# A Minibinder Against a UspA Domain-Containing Protein

## The starting design

The starting design was an 82-residue minibinder that set one strand and one helix against its target, a UspA domain-containing protein.

Target sequence: MHVLVATDGTLDIDEAAKFAMALAGADGETTVATIVRIPRRLVQELRTQYGEQAGVTVDSDAEYVNSPSVDTTPPMGWPGDDKVIEQYLGNKRVEIARPVAEAIRALGGTVESIVREGEDVASDIISLCTEIDADVVVIGSHGHGAFQGLLGSTGAKLVRRSVVPVLVVR

Starting binder sequence: GFIIKIYLIDKDGEEKEFEIYFNKKTDPKIIRRILEALVKNLKDGEVLILEDRNGNYVKFDAEDDPSEIELVLEEAEEEEEQ

This is the structural model for those sequences.
Amino acid sequence: MHVLVATDGTLDIDEAAKFAMALAGADGETTVATIVRIPRRLVQELRTQYGEQAGVTVDSDAEYVNSPSVDTTPPMGWPGDDKVIEQYLGNKRVEIARPVAEAIRALGGTVESIVREGEDVASDIISLCTEIDADVVVIGSHGHGAFQGLLGSTGAKLVRRSVVPVLVVR
Amino acid sequence: GFIIKIYLIDKDGEEKEFEIYFNKKTDPKIIRRILEALVKNLKDGEVLILEDRNGNYVKFDAEDDPSEIELVLEEAEEEEEQ
């Protein structure tokens, strides 16, 4: 059986790994995925912080719009927006998805960890299920800002829209 | 859809609670495969309890036959259709 574990970093690692192994079995496989939003403001904030470390000051307090020119000059040493995004996603995979994948591997499971950039996490998980031919999805009962004992907005959307069973880890 | 609550009690007596949500379009063969996999992968000393939304439950250990799950599923599906 192919198991998709979707985590935003709030998932109980050991419990999720135990159930993923039970579902996948000895001959099955697991994919651990995290879906990451990268809003335009995040890239701009990273560029600003990089410029401040290089001694370049950006005045963001001014309400002057008399010169709406965009400063397209990257800070010195800036690797480019695409490469920064790629590195940010890679770091999120290592930080969020990999610990769950390593817990599954420690139990003897066949597993890989991945990261995807996306804006609608539930839709992105559903699309990923189809892409990898997953038989079941494992999620946490709550995400960032969710109350304990209630599904987060992603989980509620997933339960309503998923064509595969959804296992919710408490 | 319907929900099955799952209680997994390990050899040390620690209980973990999970829920599986099945939508009505889920192929019953997939539902059976998932539940059979959970029973089949039980370790010595582990207990699995499957509970429906009415509080009816069945209990499995590592020595139990996964084929008994078919009877539970057939009963649950009949109730959903009524």

Nothing was measured in a laboratory: every structure and outcome described here was computed.

The binder's second strand paired with a target strand, Glu19 and Tyr21 forming backbone hydrogen bonds with target Val168 and Val166, respectively. Binder Phe18 lay against target Phe19, Leu167 and Val169, and binder Ile20 against target Leu167. From the binder's first helix, Ile30, Ile34 and Leu38 covered a largely nonpolar surface that included target Met1, Leu23, Val136 and Pro165. Salt bridges joined binder Lys16 to target Glu15 and binder Glu19 to target Arg170.

Each candidate was compared with its parent, the best design up to that point.

## Ile30Thr

The binder bearing Ile30Thr was predicted to engage the target more tightly than its parent, and it became the new parent. This helix position kept its contact with target Pro165 and added target Asp135. A small polar side chain may suit the boundary between a proline ring and a carboxylate. Elsewhere, binder Thr26 gained a hydrogen bond to the backbone of target Val163.

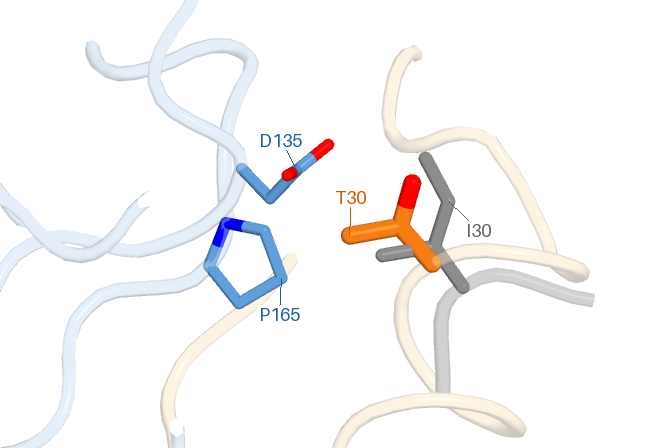
Ile30Thr beside target Asp135 and Pro165, with the old side chain gray, the new one orange and target residues blue. Dashes in these pictures mark polar contacts in a single prediction; a bond that most other predictions lack is treated as absent in the text.

## Glu19Leu/Ile20Met/Asn23Ser/Ile34Tyr

Placed in the parent, Glu19Leu/Ile20Met/Asn23Ser/Ile34Tyr shifted predicted binding very unfavorably. No reliable arrangement of the complex emerged. Binder Ile34 had nestled among target Met1, Leu23, Val136 and Pro165, where tyrosine may have been too large, but the accompanying strand and loop substitutions could also have been responsible.

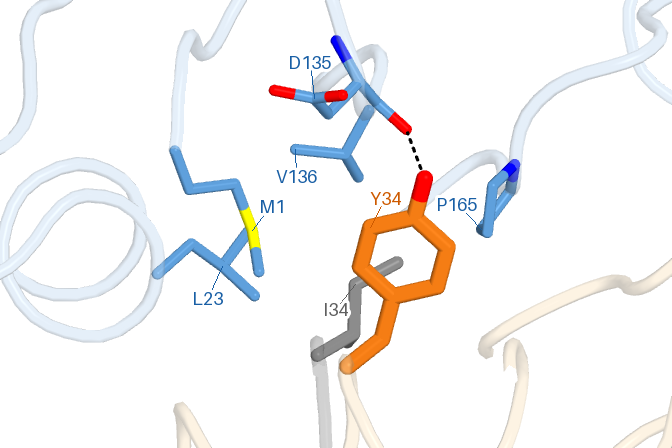
Ile34Tyr with target Met1, Leu23, Asp135, Val136 and Pro165.

## Tyr21Phe

If tested, Tyr21Phe would be expected to come out level with the parent. Either ring at this strand position rested on target Val159 and Val168, and the backbone bond to target Val166 persisted. The hydroxyl therefore appeared dispensable, and the parent was retained.

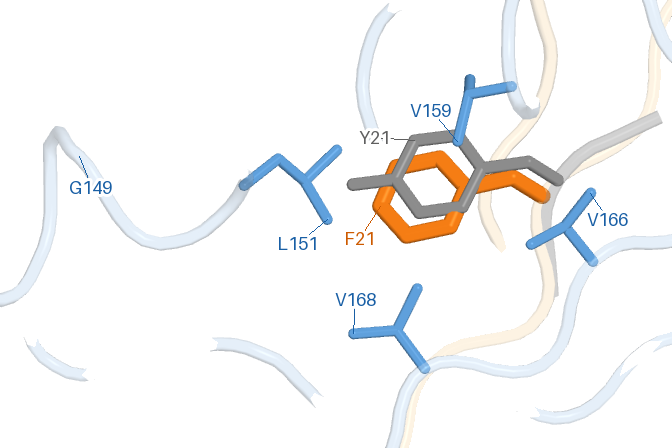
Tyr21Phe with target Leu151, Val159, Val166 and Val168.

## Asn41Ala

As far as predicted binding went, Asn41Ala was neutral. Alanine at this helix position still touched target Ala22 but could not donate asparagine's side-chain hydrogen bond to its backbone. That bond seemed worth little, as is common where water can serve instead.

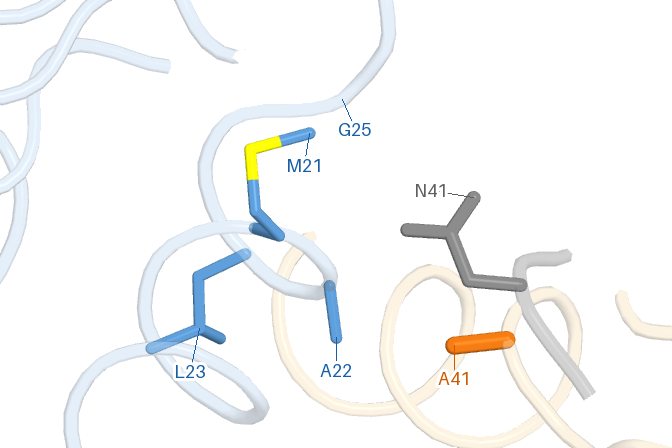
Asn41Ala with target Met21, Ala22, Leu23 and Gly25.

## Phe18Glu/Glu19Asp/Ile20Arg/Ile34Phe

For the modelled complex, Phe18Glu/Glu19Asp/Ile20Arg/Ile34Phe was a strongly affinity-reducing change. The binder could not be placed with confidence. Two strand residues that had covered target Leu167 became charged, and burying charges against hydrocarbon is costly. This was a plausible cause, although no substitution was isolated.

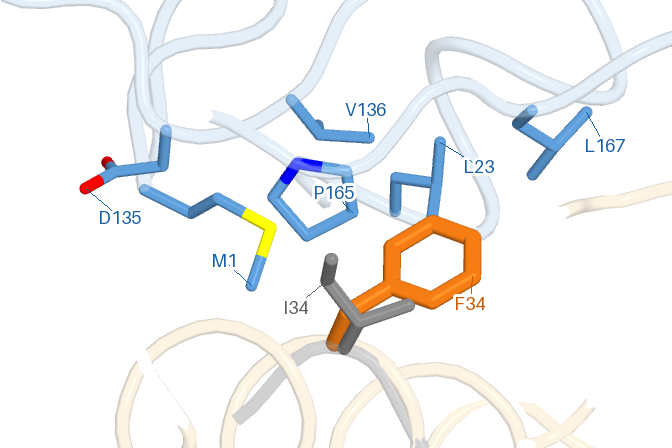
Ile34Phe, laid onto the earlier design's pose, with target Met1, Leu23, Val136 and Pro165.

## Tyr21Gln/Thr26Arg/Arg33Lys/Asn41Asp

When Tyr21Gln/Thr26Arg/Arg33Lys/Asn41Asp was introduced into the parent, predicted binding was greatly weakened. Binder Gln21 preserved the strand pairing but lacked the ring's contact with target Val168. The other three positions gave up, in order, a hydrogen bond to target Val163, a salt bridge with target Asp135 and a hydrogen bond to target Ala22. The cost could not be divided among them.

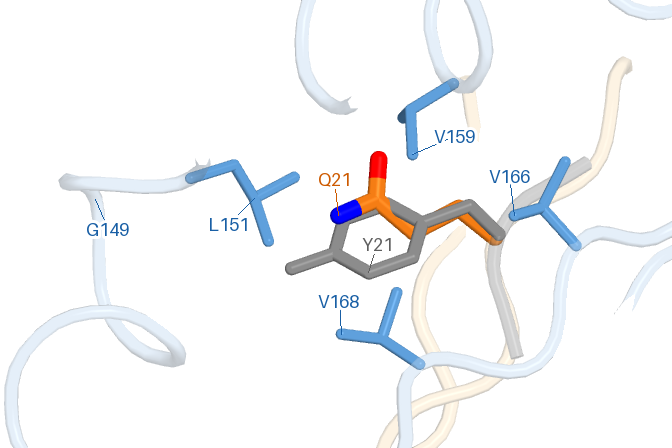
Tyr21Gln with target Leu151, Val159, Val166 and Val168.

## Thr30Trp

The binder bearing Thr30Trp was predicted to hold the target less tightly than the parent did. Tryptophan met target Asp135 and Pro165, as threonine had, while binder Arg33 lost contact with target Met1. Since isoleucine had also trailed threonine, bulky hydrophobic groups seemed less suited to this partly charged site.

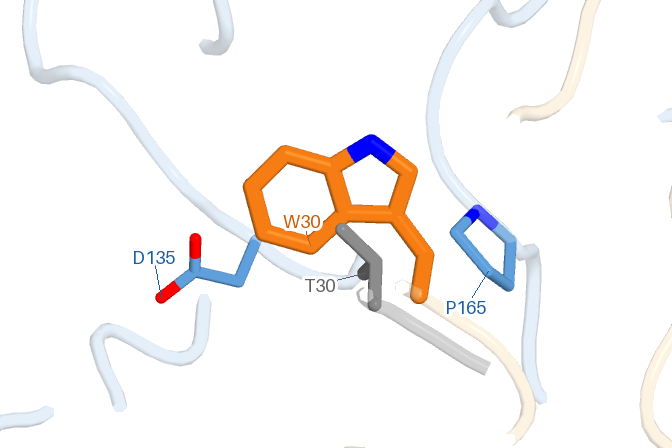
Thr30Trp with target Asp135 and Pro165.

## Glu19Arg

Glu19Arg, placed in the parent, left predicted binding where it was. The hydrogen bond to target Val168 survived the charge reversal. Because that bond joined backbone atoms, the position probably contributed more through strand pairing than through charge.

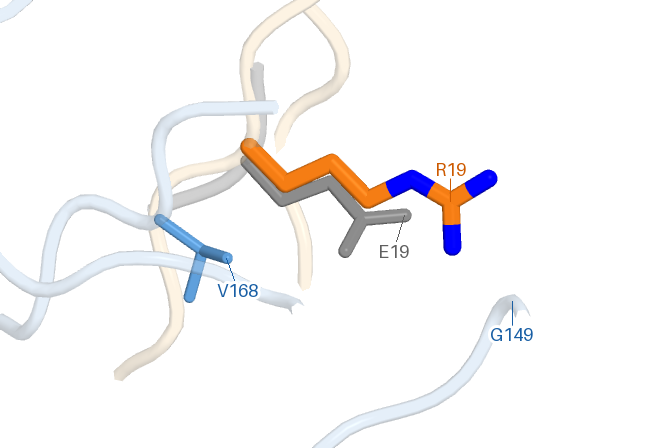
Glu19Arg with target Gly149 and Val168.

## Arg33Tyr

In a test, Arg33Tyr would be expected to match the parent. This helix position stayed against target Met1 and exchanged a salt bridge with target Asp135 for a hydrogen bond to the backbone of target Leu23. The two interactions may have balanced, or neither may have mattered much.

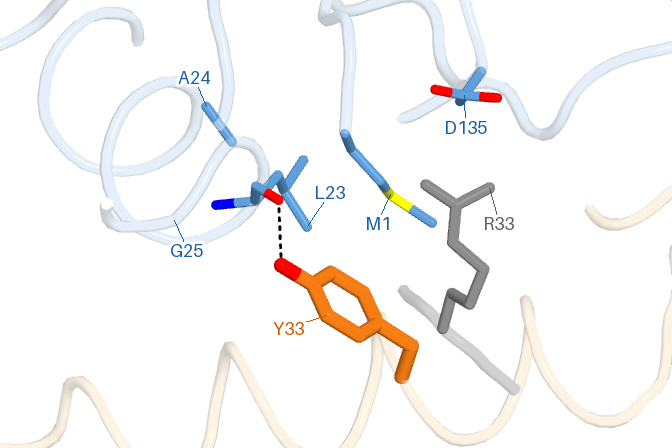
Arg33Tyr with target Met1, Leu23 and Asp135.

## Ile20Lys

For predicted binding to the target, Ile20Lys was severely detrimental. Isoleucine had lain against target Leu167, between the two binder residues that paired with the target strand. With lysine, no dependable binding mode was found. A charge in this nonpolar center was probably enough to disrupt the interface.

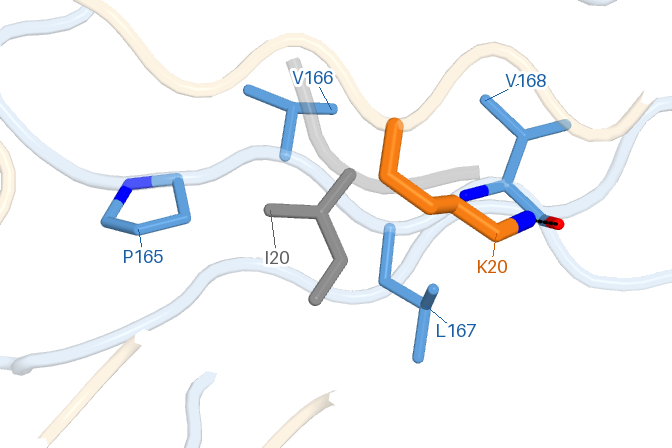
Ile20Lys with target Pro165, Val166, Leu167 and Val168.

## Phe18Leu/Tyr21Phe/Thr26Ser/Asn41Ser

In the computed complex, Phe18Leu/Tyr21Phe/Thr26Ser/Asn41Ser was a strongly affinity-enhancing change, and all four substitutions were carried forward. Binder Leu18 kept the contacts with target Phe19 and Leu167 and added target Val169, while binder Leu8, on the first strand, now reached target Phe19. Binder Ser26 maintained the bond to target Val163, and binder Ser41 only grazed target Ala22.

Leucine may have fitted the hydrophobic patch better than the larger ring. Tyr21Phe alone had been neutral, however, and the others were never isolated, so the credit belonged to the combination.

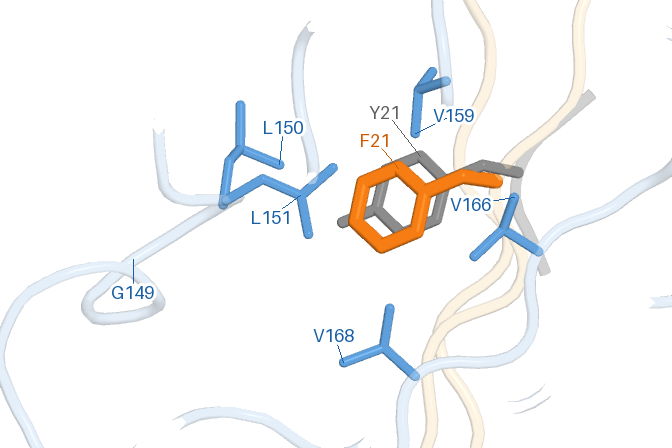
Tyr21Phe with target Leu150, Leu151, Val159, Val166 and Val168.

## Leu8Met/Leu18Met/Glu19Asp/Ile34Lys

Introducing Leu8Met/Leu18Met/Glu19Asp/Ile34Lys into the new parent sharply weakened predicted binding. The binder's placement became uncertain. Methionine preserved the nonpolar character of two positions facing target Phe19, whereas lysine brought a charge to the site bounded by target Met1, Leu23, Val136 and Pro165. Lysine was thus a likely suspect, though aspartate, a poor strand former, may have contributed.

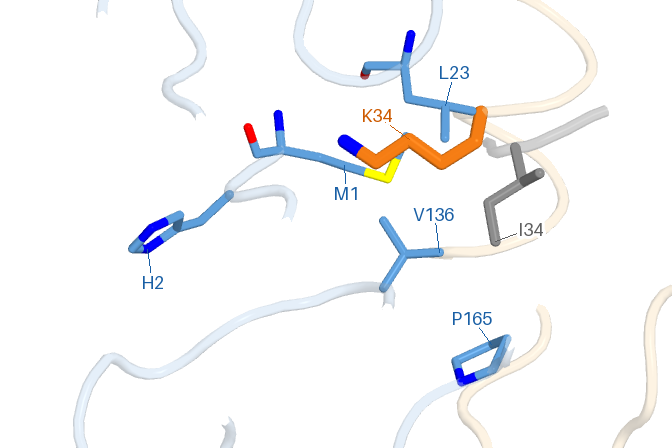
Ile34Lys, laid onto the earlier design's pose, with target Met1, Leu23, Val136 and Pro165.

## Ile20Leu/Phe22Trp

The candidate bearing Ile20Leu/Phe22Trp was predicted to engage the target more tightly than the parent, which it replaced. Binder Ile20 had by now only brushed target Leu167, and leucine restored a full contact. Binder Trp22, like the phenylalanine before it, scarcely reached target Pro165. Elsewhere, binder Lys16, Lys25 and Thr30 gained contacts with target Phe19, Val163 and Asp135, respectively. The contacts suggested a better-seated strand, without establishing which substitution was responsible.

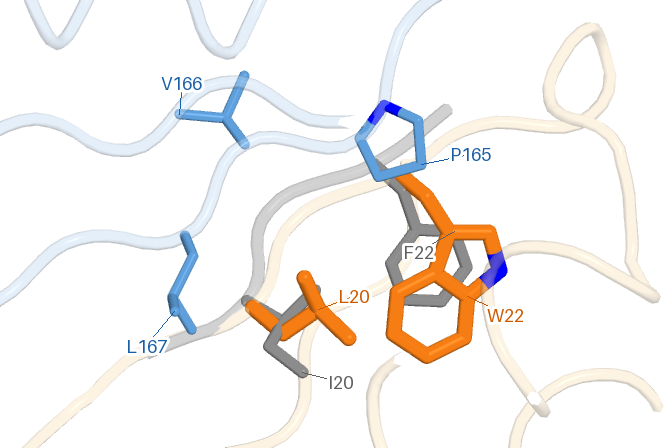
Ile20Leu/Phe22Trp with target Pro165, Val166 and Leu167.

## Leu18Trp/Arg33Tyr

Leu18Trp/Arg33Tyr shifted the parent's predicted binding unfavorably. Binder Trp18 formed a hydrogen bond with target Glu15 but left target Leu167. Binder Leu8 and Lys16 both lost target Phe19, and the lysine also lost its salt bridge. Binder Tyr33 remained on target Met1, and that substitution had been neutral in an earlier parent, so crowding by the indole was the likelier cause.

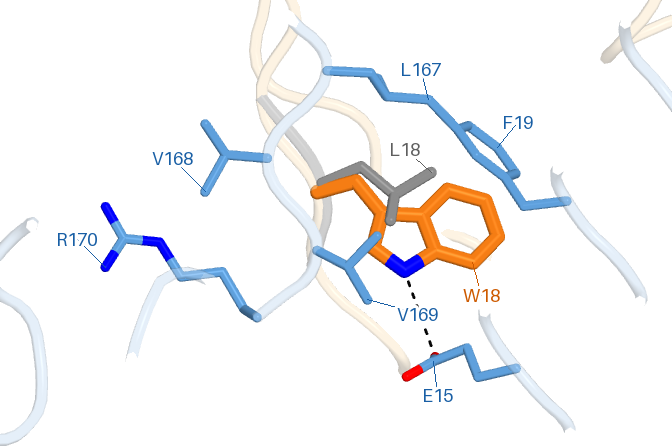
Leu18Trp with target Glu15, Phe19, Leu167 and Val169.

## Ser26Thr/Arg33Ser

If tested, Ser26Thr/Arg33Ser would be expected to finish even with the parent. In the binder's loop, threonine leaned on target Pro165 but lacked serine's hydrogen bond to target Val163. In its helix, Ser33 made only glancing contact with target Met1, suggesting again that arginine was not essential.

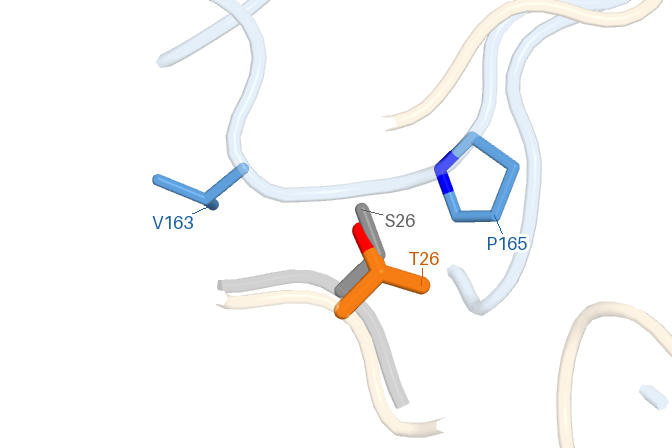
Ser26Thr with target Val163 and Pro165.

## Ser26Thr

As far as modelled binding went, Ser26Thr alone was neutral, and serine was kept. Threonine here retained the hydrogen bond to the backbone of target Val163 and also touched target Pro165. Either small hydroxyl side chain apparently served.

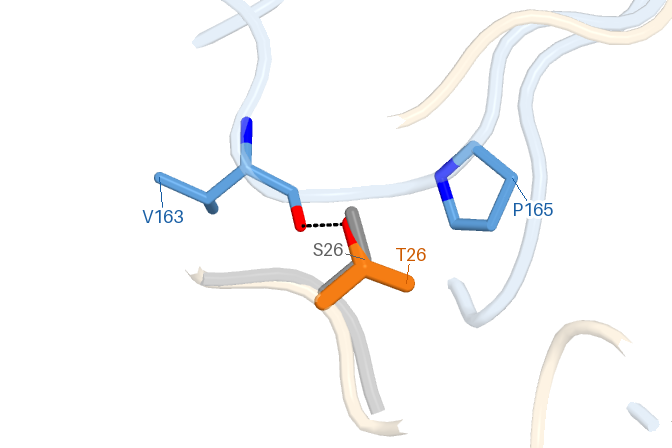
The single substitution Ser26Thr beside target Val163 and Pro165.

## Glu17Asp/Leu18Asn/Trp22Phe/Leu38Phe

For the predicted complex, Glu17Asp/Leu18Asn/Trp22Phe/Leu38Phe reduced affinity greatly. Binder position 17 traded backbone pairing with target Arg170 for a salt bridge. Binder Asn18 bonded to that arginine's backbone but lost target Leu167, while binder position 38 moved from target Leu23 to target Phe19 and Leu167. Shorter strand pairing and an amide on a hydrophobic patch were plausible, though unseparated, causes.

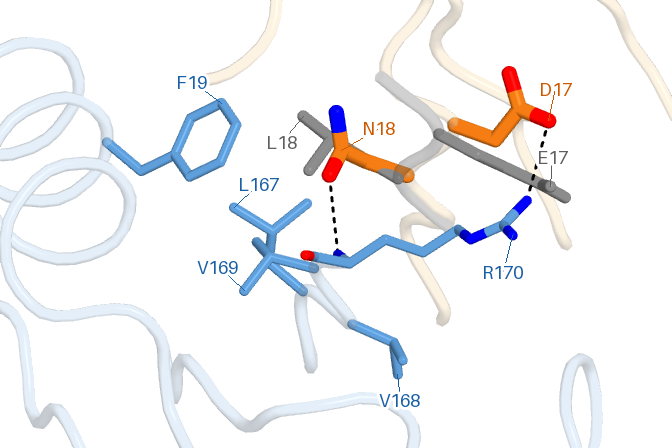
Glu17Asp/Leu18Asn with target Phe19, Leu167, Val169 and Arg170.

## The resulting design

The best design carried Phe18Leu/Ile20Leu/Tyr21Phe/Phe22Trp/Thr26Ser/Ile30Thr/Asn41Ser. Its interface was confidently modelled, and it was predicted to bind far better than the starting design.

Final binder sequence: GFIIKIYLIDKDGEEKELELFWNKKSDPKTIRRILEALVKSLKDGEVLILEDRNGNYVKFDAEDDPSEIELVLEEAEEEEEQ

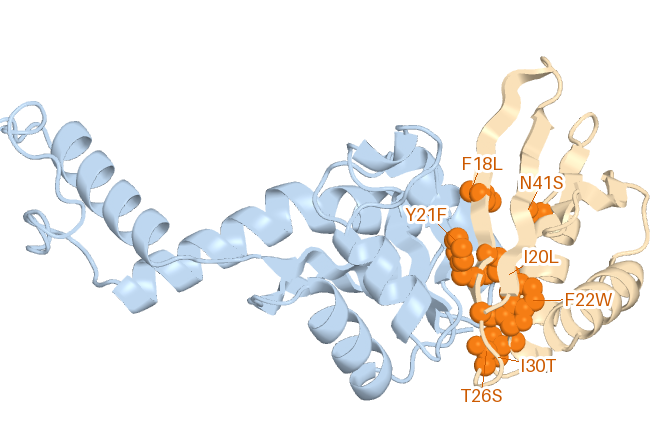
The final complex, with the target pale blue, the binder pale orange and side chains that differ from the start as orange spheres.

## What the target wants from a binder

The predictions favored a binder strand whose positions 17, 19 and 21 paired through the backbone with target Arg170, Val168 and Val166. Nonpolar side chains supported it: leucines at binder positions 18 and 20 over the patch of target Phe19, Leu167 and Val169, and an aromatic ring at binder position 21 against target Val159 and Val168.

In the binder's helix, they favored threonine at 30, beside target Asp135 and Pro165, and retention of isoleucine at 34. Every candidate replacing that isoleucine fared far worse, although each carried other substitutions. Serine or threonine suited binder loop position 26, while binder positions 33 and 41 tolerated varied side chains.

The predictions disfavored lysine at binder position 20 and tryptophan at 30. On the less certain evidence of combined substitutions, they also disfavored polar or oversized side chains at binder positions 18 and 34, where nonpolar residues of moderate size appeared to fit best.